# Reading a minibinder's interface with a universal stress protein

The starting design is an 84-residue minibinder that lies against its target, a universal stress protein, through a helix, a strand and the neighboring loops. Nothing here was measured: the structures and the binding outcomes are all computed predictions.

Target sequence: MKIETLLLPTDFSECAEHALPYAAWLAHLTGARVICLHVIEPVVPVTGYTGLIESAPLTDLSEQLEESAARELPKIAEREEFAGLETEEMIVYGEAATEIVRVAKERQVDMIVISSHGRTGLGRIIFGSTAESVARHAPCPVLIVKPRAG

Starting design: SELLRLFRRFFELLYEIINVLFEEYPGYQVLEVDPSGNDSDDDDEDNRIYALVDGKYYSEYDNPEFARLSKELKKVSKKIAKLQ

Here is the predicted structure of the unmutated complex.
């Protein structure tokens, strides 16, 4: 199998960090470039409560989330295990699984490397809802990395 | 170092497993792996590797080369866990 492009989605959680060594080592073994992807999901305010009245405009929150992602994504390429790899950072807006699958199609990704548990941290589900949906709909193989128990 | 050598061996075995699965099952979609470093004996831990192919799960019992490579990968994973 020829792997030229890996997709590495991350929500910057501790669970998502478990996928990083897998993407890095596979990229070194294959010569693949790595697309580091963060999906900003739209904030859905709680309707019918004072939070809507007191909330900052949604555009301000989106800008803060984008600025945070733009600060955190490059740190992945700066990690020692990624030294010498060709990387690209992508920030997109939408539903996480849908956008991960869309990017995999558009960029002709050969493999997706994703953690099974993201920010939900439920632990009982073999796949997080994002990882399960990606696995069922991806146009390419998906390597799912389980967080270490402990 | 021994730890670095074991990590390299682990990922070399993983890449061989990926190649076997892709050649045998061109439509495979998922390979689930445990993270390295933990070999506790609790009941909720599963160190197996399996693939989802056309909506069906495949395990080490479905392919002898996958079974052999998976067994070797588990041995390396246990050695890594002991050094950490």

The binder's first helix covers a largely hydrophobic surface that includes target Pro21, Tyr22, Trp25 and Leu26, and it hydrogen-bonds to the backbone of target Met1. The binder's first strand pairs with target Val142, Ile144 and Lys146 through backbone hydrogen bonds, and the following loop reaches target Arg148. Each mutant swaps binder residues in the running best, which begins as the starting design.

## The paired strand and the loop beyond it

In the strand, binder Gln29 pairs with the backbone of target Val142, and binder Val30 rests on target Ala135 and Ile144. Compare Gln29→Phe/Val30→Ala with the running best: which is predicted to bind more tightly? The mutant is, and both swaps carry forward.

Phe29 keeps the backbone bond and meets target Pro141, while Ala30 only grazes the target. Because the swaps arrive together, neither can take the credit alone.

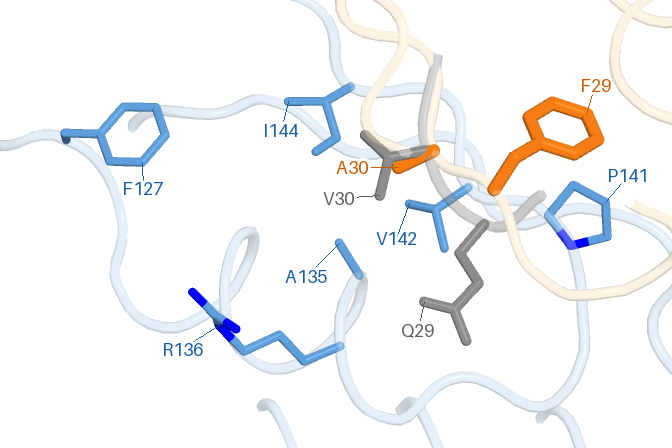
Gln29→Phe/Val30→Ala near target Ala135, Pro141, Val142 and Ile144, with old side chains in gray, new ones in orange and target residues in blue. Only one of the repeated predictions is pictured each time, with dashes for its possible hydrogen bonds; the text follows the consensus of the predictions, so the two can differ.

Binder Ser36, in the loop, has no lasting contact with the target. Does Ser36→His reduce predicted binding? Yes, it does, and the running best stands.

His36 leans on target Arg148, but binder Leu4, Phe7 and Arg8 leave target Trp25 as binder Leu14 and Tyr15 meet it. This shift along the helix may cost more than the histidine adds.

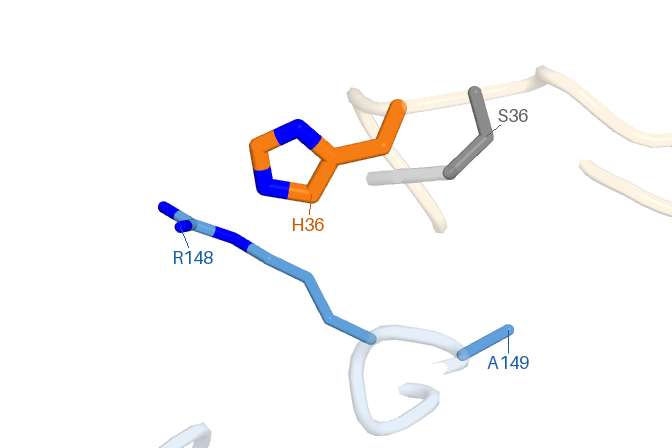
Ser36→His beside target Arg148 and Ala149.

In the same loop, binder Asp34 lies against target Lys146. Does Asp34→Pro leave modelled binding intact? Yes, essentially untouched, so the running best stays.

Pro34 only brushes target Tyr22 and Lys146. However, the backbone of binder Ser36 bonds to that tyrosine, and binder Leu14 reaches target Leu143, so gains and losses may cancel.

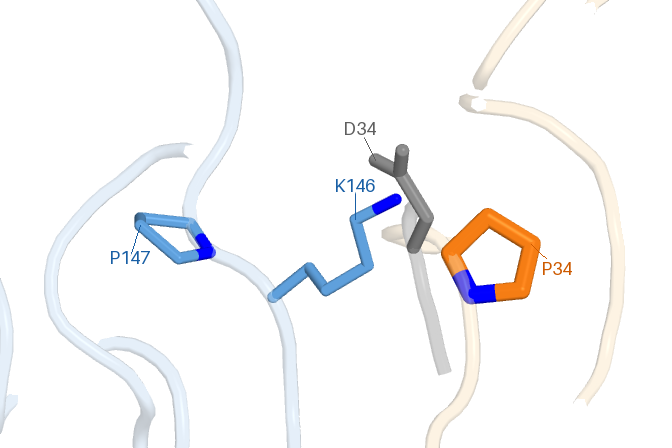
Asp34→Pro beside target Lys146 and Pro147.

## The helix and the core it shares with the strand

Binder Asn19, on the helix, hydrogen-bonds to the backbone of target Met1. Which is expected to bind more tightly, Asn19→Tyr or the running best? The running best is.

Tyr19 rests on target Met1 without the hydrogen bond, and binder Tyr15 loses its own bond there too. The short amide probably offers a bonding geometry that the long ring cannot match.

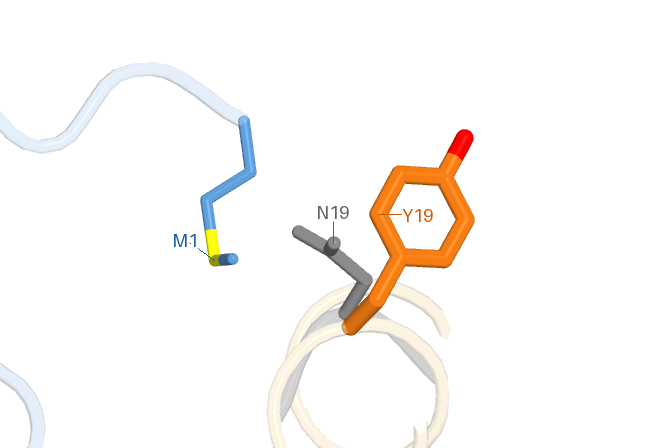
Asn19→Tyr beside target Met1.

Binder Phe11 sits among target Pro21, Tyr22 and Trp25. On the paired strand, binder Leu31 touches target Leu143, and binder Val33 touches target Tyr22. Does Phe11→Ile/Leu31→Trp/Val33→Trp leave predicted binding intact? No, it impairs it severely, and the mutant is dropped.

The complex cannot be modelled reliably, so there are no new contacts to read. Two tryptophans may overcrowd the core, but their effect cannot be separated from the loss of the phenylalanine.

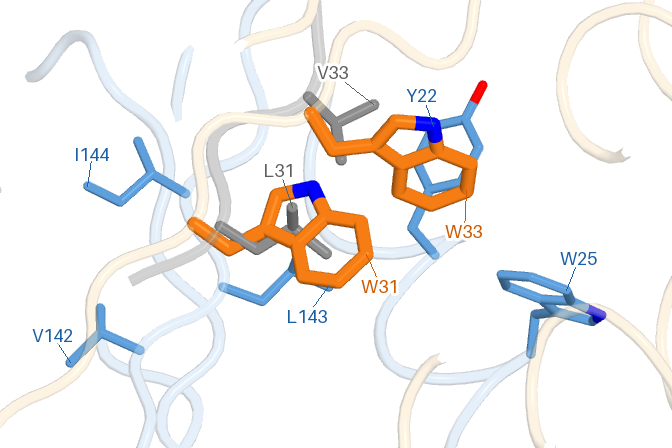
Leu31→Trp/Val33→Trp with target Tyr22, Trp25, Val142, Leu143 and Ile144.

## The strand and its flanking loops

In the running best, binder Tyr28 just grazes target Ala138, binder Asp34 lies on target Lys146, and binder Ser36 has no steady partner. Does Tyr28→Phe/Asp34→Pro/Ser36→Val reduce computed binding? No, it increases it, and this mutant becomes the running best.

Phe28 settles on target Pro141. Pro34 and Val36 both make backbone hydrogen bonds to target Tyr22, and the valine also presses against it. Elsewhere, the binder gains contacts with target Leu29, Lys146 and Pro147. Proline alone makes no clear difference, so the gain presumably needs one or both of the other swaps, perhaps helped by a stiffer loop.

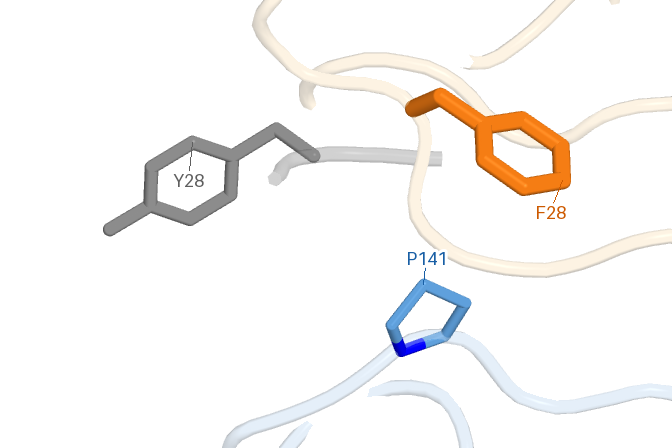
Tyr28→Phe beside target Pro141, with the old binder laid onto the new pose.

Binder Val33 now nestles against target Tyr22, Leu143 and Val145. Between Val33→Ile and the running best, which is predicted to hold the target more tightly? The running best, so valine stays.

Ile33 preserves the strand's backbone bonds, but of those three packing partners it keeps only target Tyr22. Binder Tyr15 also leaves target Leu26. The site seems too snug for even one extra carbon.

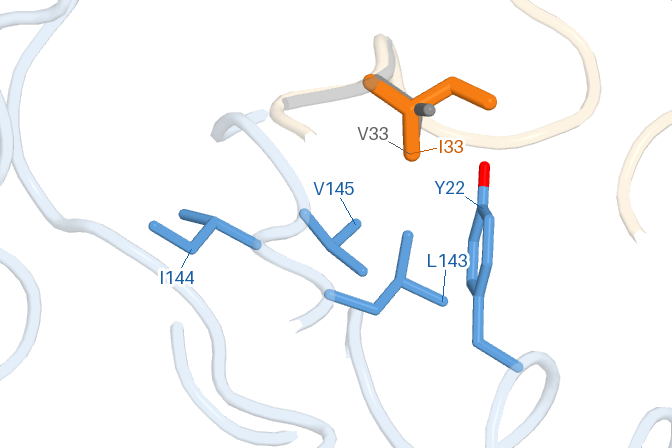
Val33→Ile among target Tyr22, Leu143, Ile144 and Val145.

Binder Phe7, on the helix, rests on target Trp25, while binder Pro34 bonds through its backbone to target Tyr22. Does Phe7→Lys/Pro34→Asp reduce expected binding? Yes, and neither swap is kept.

Lys7 still touches target Trp25. Asp34 keeps the backbone bond and adds a salt bridge to target Lys146, but binder Arg48 loses its bond to that lysine. A lost aromatic ring, a looser loop or both may outweigh the new charge pair.

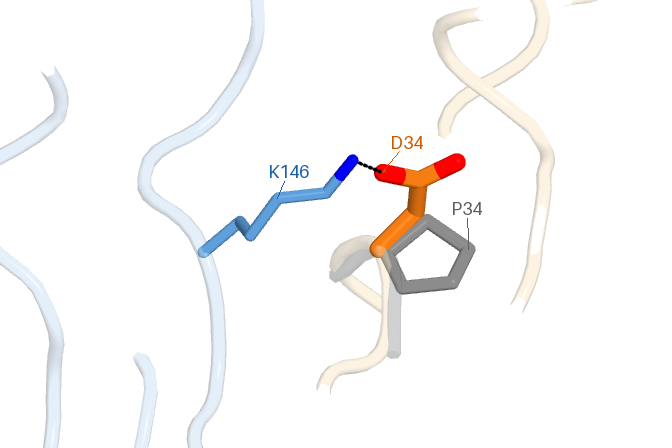
Pro34→Asp beside target Lys146.

Binder Phe28 sits on target Pro141. Binder Asp46, in a loop, skims target Thr120, Lys146 and Ala149, and binder Tyr57, on the third strand, has no steady contact. Does predicted binding survive Phe28→Trp/Asp46→Asn/Tyr57→His intact? No, it weakens, and the running best stands.

Trp28 trades target Pro141 for a neighboring patch, bonding to the backbones of target Ala135 and Ala138. Asn46 makes a backbone bond to target Lys146, and His57 meets target Ile125. These additions do not explain the decline, though binder Tyr15 does slip off target Leu26.

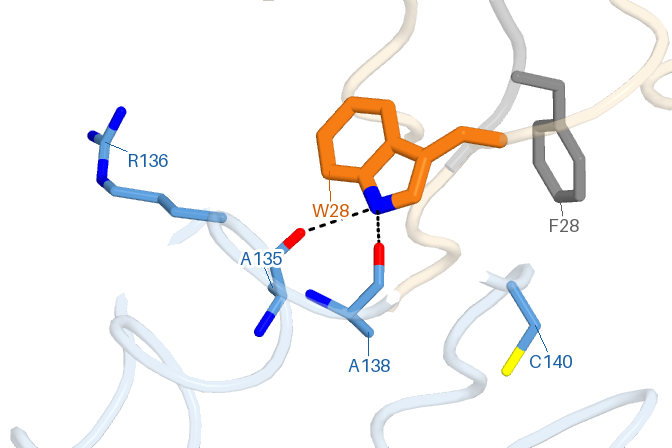
Phe28→Trp near target Ala135, Arg136, Ala138 and Cys140, with the old binder laid onto the new pose.

## The helix face and the start of the strand

Binder Tyr15 lies on target Leu26 and Thr30 and hydrogen-bonds to the backbone of target Met1. Compare Tyr15→Thr with the running best: which has the tighter modelled binding? The running best does.

Thr15 scarcely reaches target Leu26 and Leu29, and binder Leu4 leaves target Trp25. Threonine has a hydroxyl too, but is probably too short to make the bond or replace the ring's packing.

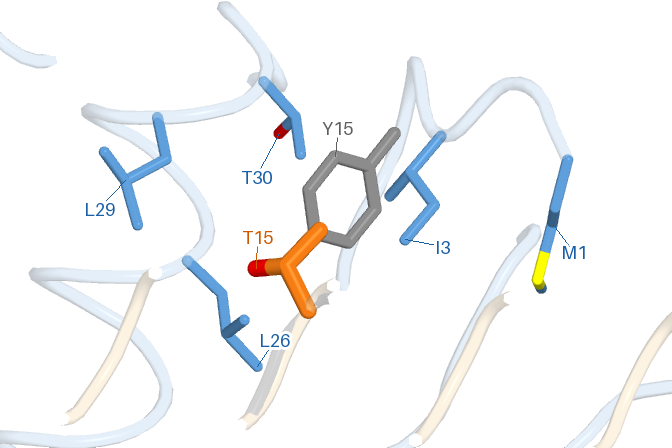
Tyr15→Thr near target Met1, Ile3, Leu26, Leu29 and Thr30.

Binder Leu4 touches target Trp25, and binder Phe29 now lies across target Ala135, Arg136 and Ala138. Does Leu4→Tyr/Phe29→Ile reduce predicted binding? No, binding holds, although the running best is not replaced.

Tyr4 takes over the contact with target Trp25. Ile29 gives up the ring's packing but keeps the backbone bond to target Val142, which suggests that this packing is dispensable, unless the tyrosine compensates.

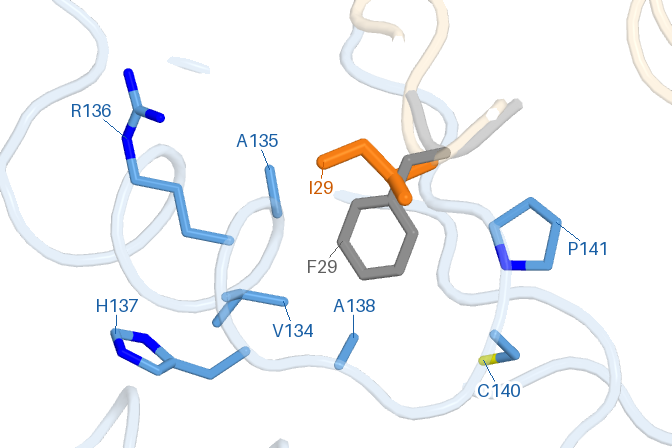
Phe29→Ile near target Ala135, Arg136, Ala138 and Pro141.

With binder Phe29 still on that patch and binder Asp46 only skimming the target, does Phe29→Val/Asp46→Leu leave computed binding intact? Yes, it is about the same, and the running best stays.

Val29 retains just the backbone bond to target Val142. Leu46 touches target Ala149 and makes a backbone bond to target Lys146. The ring again appears to add little, though the second swap could mask a loss.

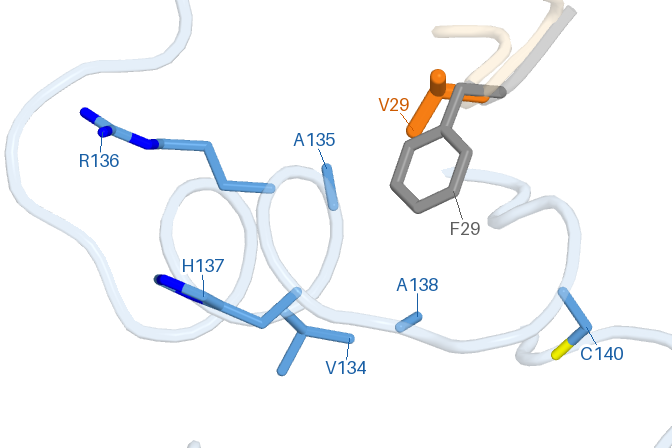
Phe29→Val near target Ala135, Arg136 and Ala138.

Binder Phe11 occupies the space framed by target Pro21, Tyr22 and Trp25. Which is predicted to bind more tightly, Phe11→Val or the running best? The running best, by a wide margin.

Val11 touches target Trp25 and Leu26 but misses target Pro21 and Tyr22. Binder Val33 also leaves target Val145, and binder Val36 stops packing against target Tyr22. A small branched residue probably underfills the site and unsettles its neighbors.

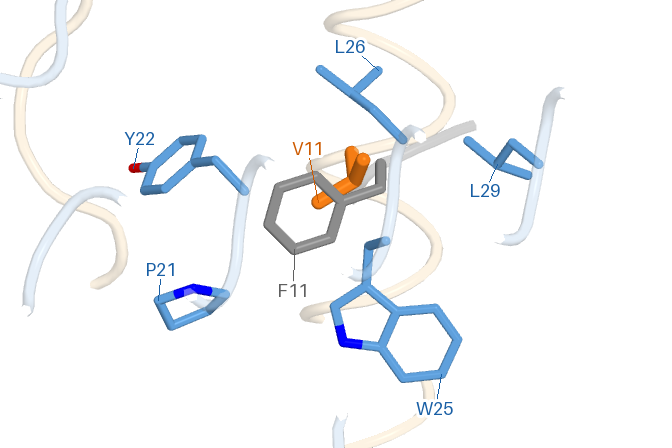
Phe11→Val among target Pro21, Tyr22, Trp25 and Leu26.

Tryptophan puts a larger ring where binder Phe11 meets target Pro21, Tyr22 and Trp25. Does Phe11→Trp reduce modelled binding? Yes, sharply, so phenylalanine stays.

Trp11 keeps the same partners. Yet despite some gains elsewhere, binder Phe7 leaves target Trp25, binder Glu12 leaves target Leu29, and binder Tyr15 loses its bond to target Met1. The extra bulk probably displaces the helix. Together with the valine mutant, this suggests a site closely matched to phenylalanine.

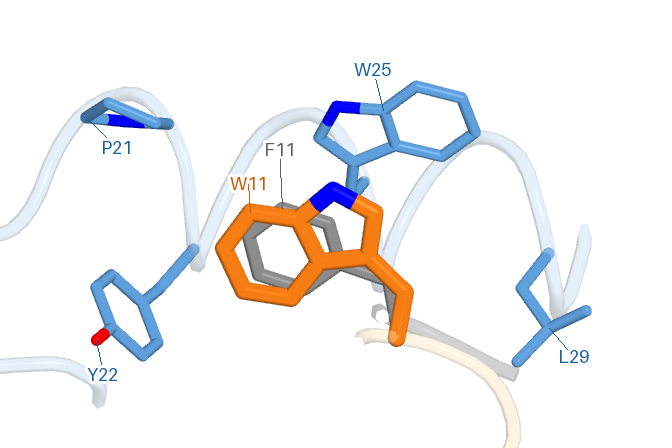
Phe11→Trp among target Pro21, Tyr22, Trp25 and Leu29.

Binder Phe29 covers target Ala135, Arg136 and Ala138. Does Phe29→Gln, which restores the starting residue, leave predicted binding intact? Yes, and it improves it, making this mutant the running best.

Gln29 keeps the strand pairing and hydrogen-bonds to the backbone of target Arg136. Binder Leu14, Pro34 and Leu52 gain contacts with target Leu143, Lys146 and Ala135, respectively. An amide seems to suit this edge better than the nonpolar side chains tried. The earlier gain from Gln29→Phe/Val30→Ala may therefore owe more to the alanine, although the surrounding loops have since changed.

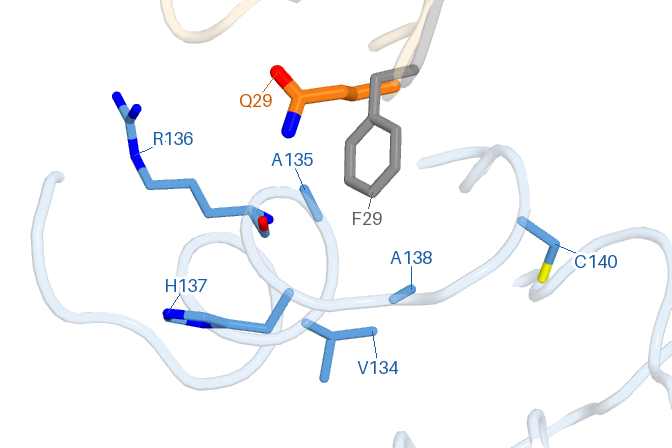
Phe29→Gln near target Ala135, Arg136 and Ala138.

Binder Phe22, on the helix, touches target Met1 and Pro141. Binder Ala30 rests on target Val142, and binder Glu45, in a loop, brushes target Gly123 and Lys146. Compare Phe22→Met/Ala30→Glu/Glu45→Asp with the running best: which is expected to bind more tightly? The running best is.

Met22 touches target Met1 and Ile3, Glu30 meets target Ala135 and Ile144, and Asp45 makes a backbone bond to target Lys146. Binder Tyr15 and Asn19 both lose their bonds to target Met1. That loss, or a charge placed against nonpolar residues, could explain the decline, but no single swap is isolated.

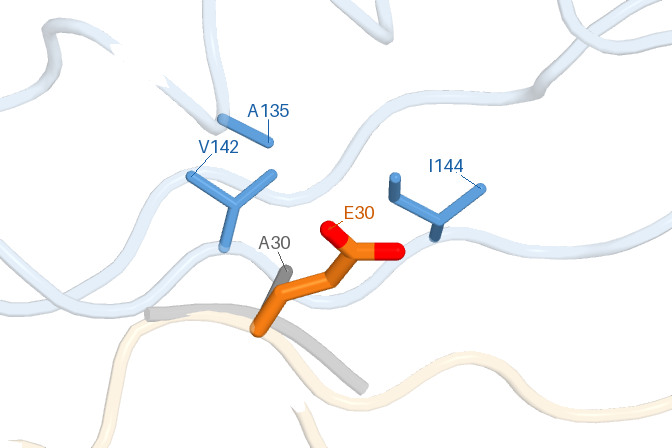
Ala30→Glu near target Ala135, Val142 and Ile144.

## The whole interface

The best design overall is the Phe29→Gln mutant, which differs from the start by Tyr28→Phe/Val30→Ala/Asp34→Pro/Ser36→Val. It is predicted to bind far better than the starting design, and its interface is modelled with confidence.

Final design: SELLRLFRRFFELLYEIINVLFEEYPGFQALEVPPVGNDSDDDDEDNRIYALVDGKYYSEYDNPEFARLSKELKKVSKKIAKLQ

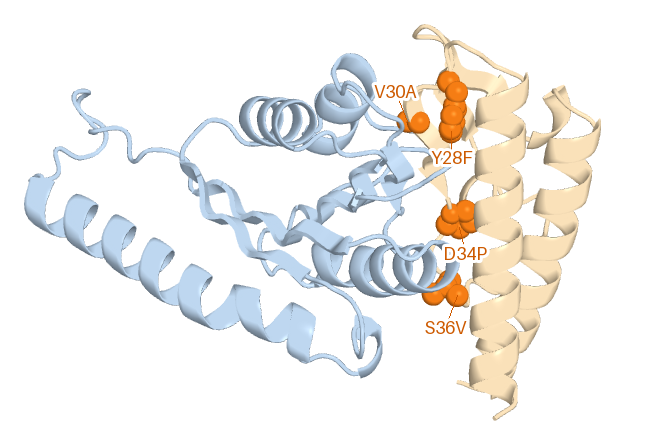
The final complex, with the target in pale blue, the binder in pale orange and side chains that differ from the start as orange spheres.

On the helix, the predictions favor phenylalanine at binder position 11, fitted against target Pro21, Tyr22 and Trp25. They also favor binder Tyr15 and Asn19, which can hydrogen-bond to the backbone of target Met1.

Along the strand, they favor continuous backbone pairing, with glutamine at binder position 29 and a compact valine at 33. Small Ala30 and aliphatic Leu31 complete this stretch of the binder, though neither is tested alone. In the loops, the favored combination places binder Phe28 on target Pro141 and binder Pro34 and Val36 beside target Tyr22. Binder positions 4 and 46 appear more tolerant.

The predictions discourage resizing binder Phe11, enlarging the strand's core side chains, placing histidine at binder position 36 and giving up the bonds to target Met1. Added contacts, even a salt bridge, tend to fare poorly when they come at the expense of the existing fit.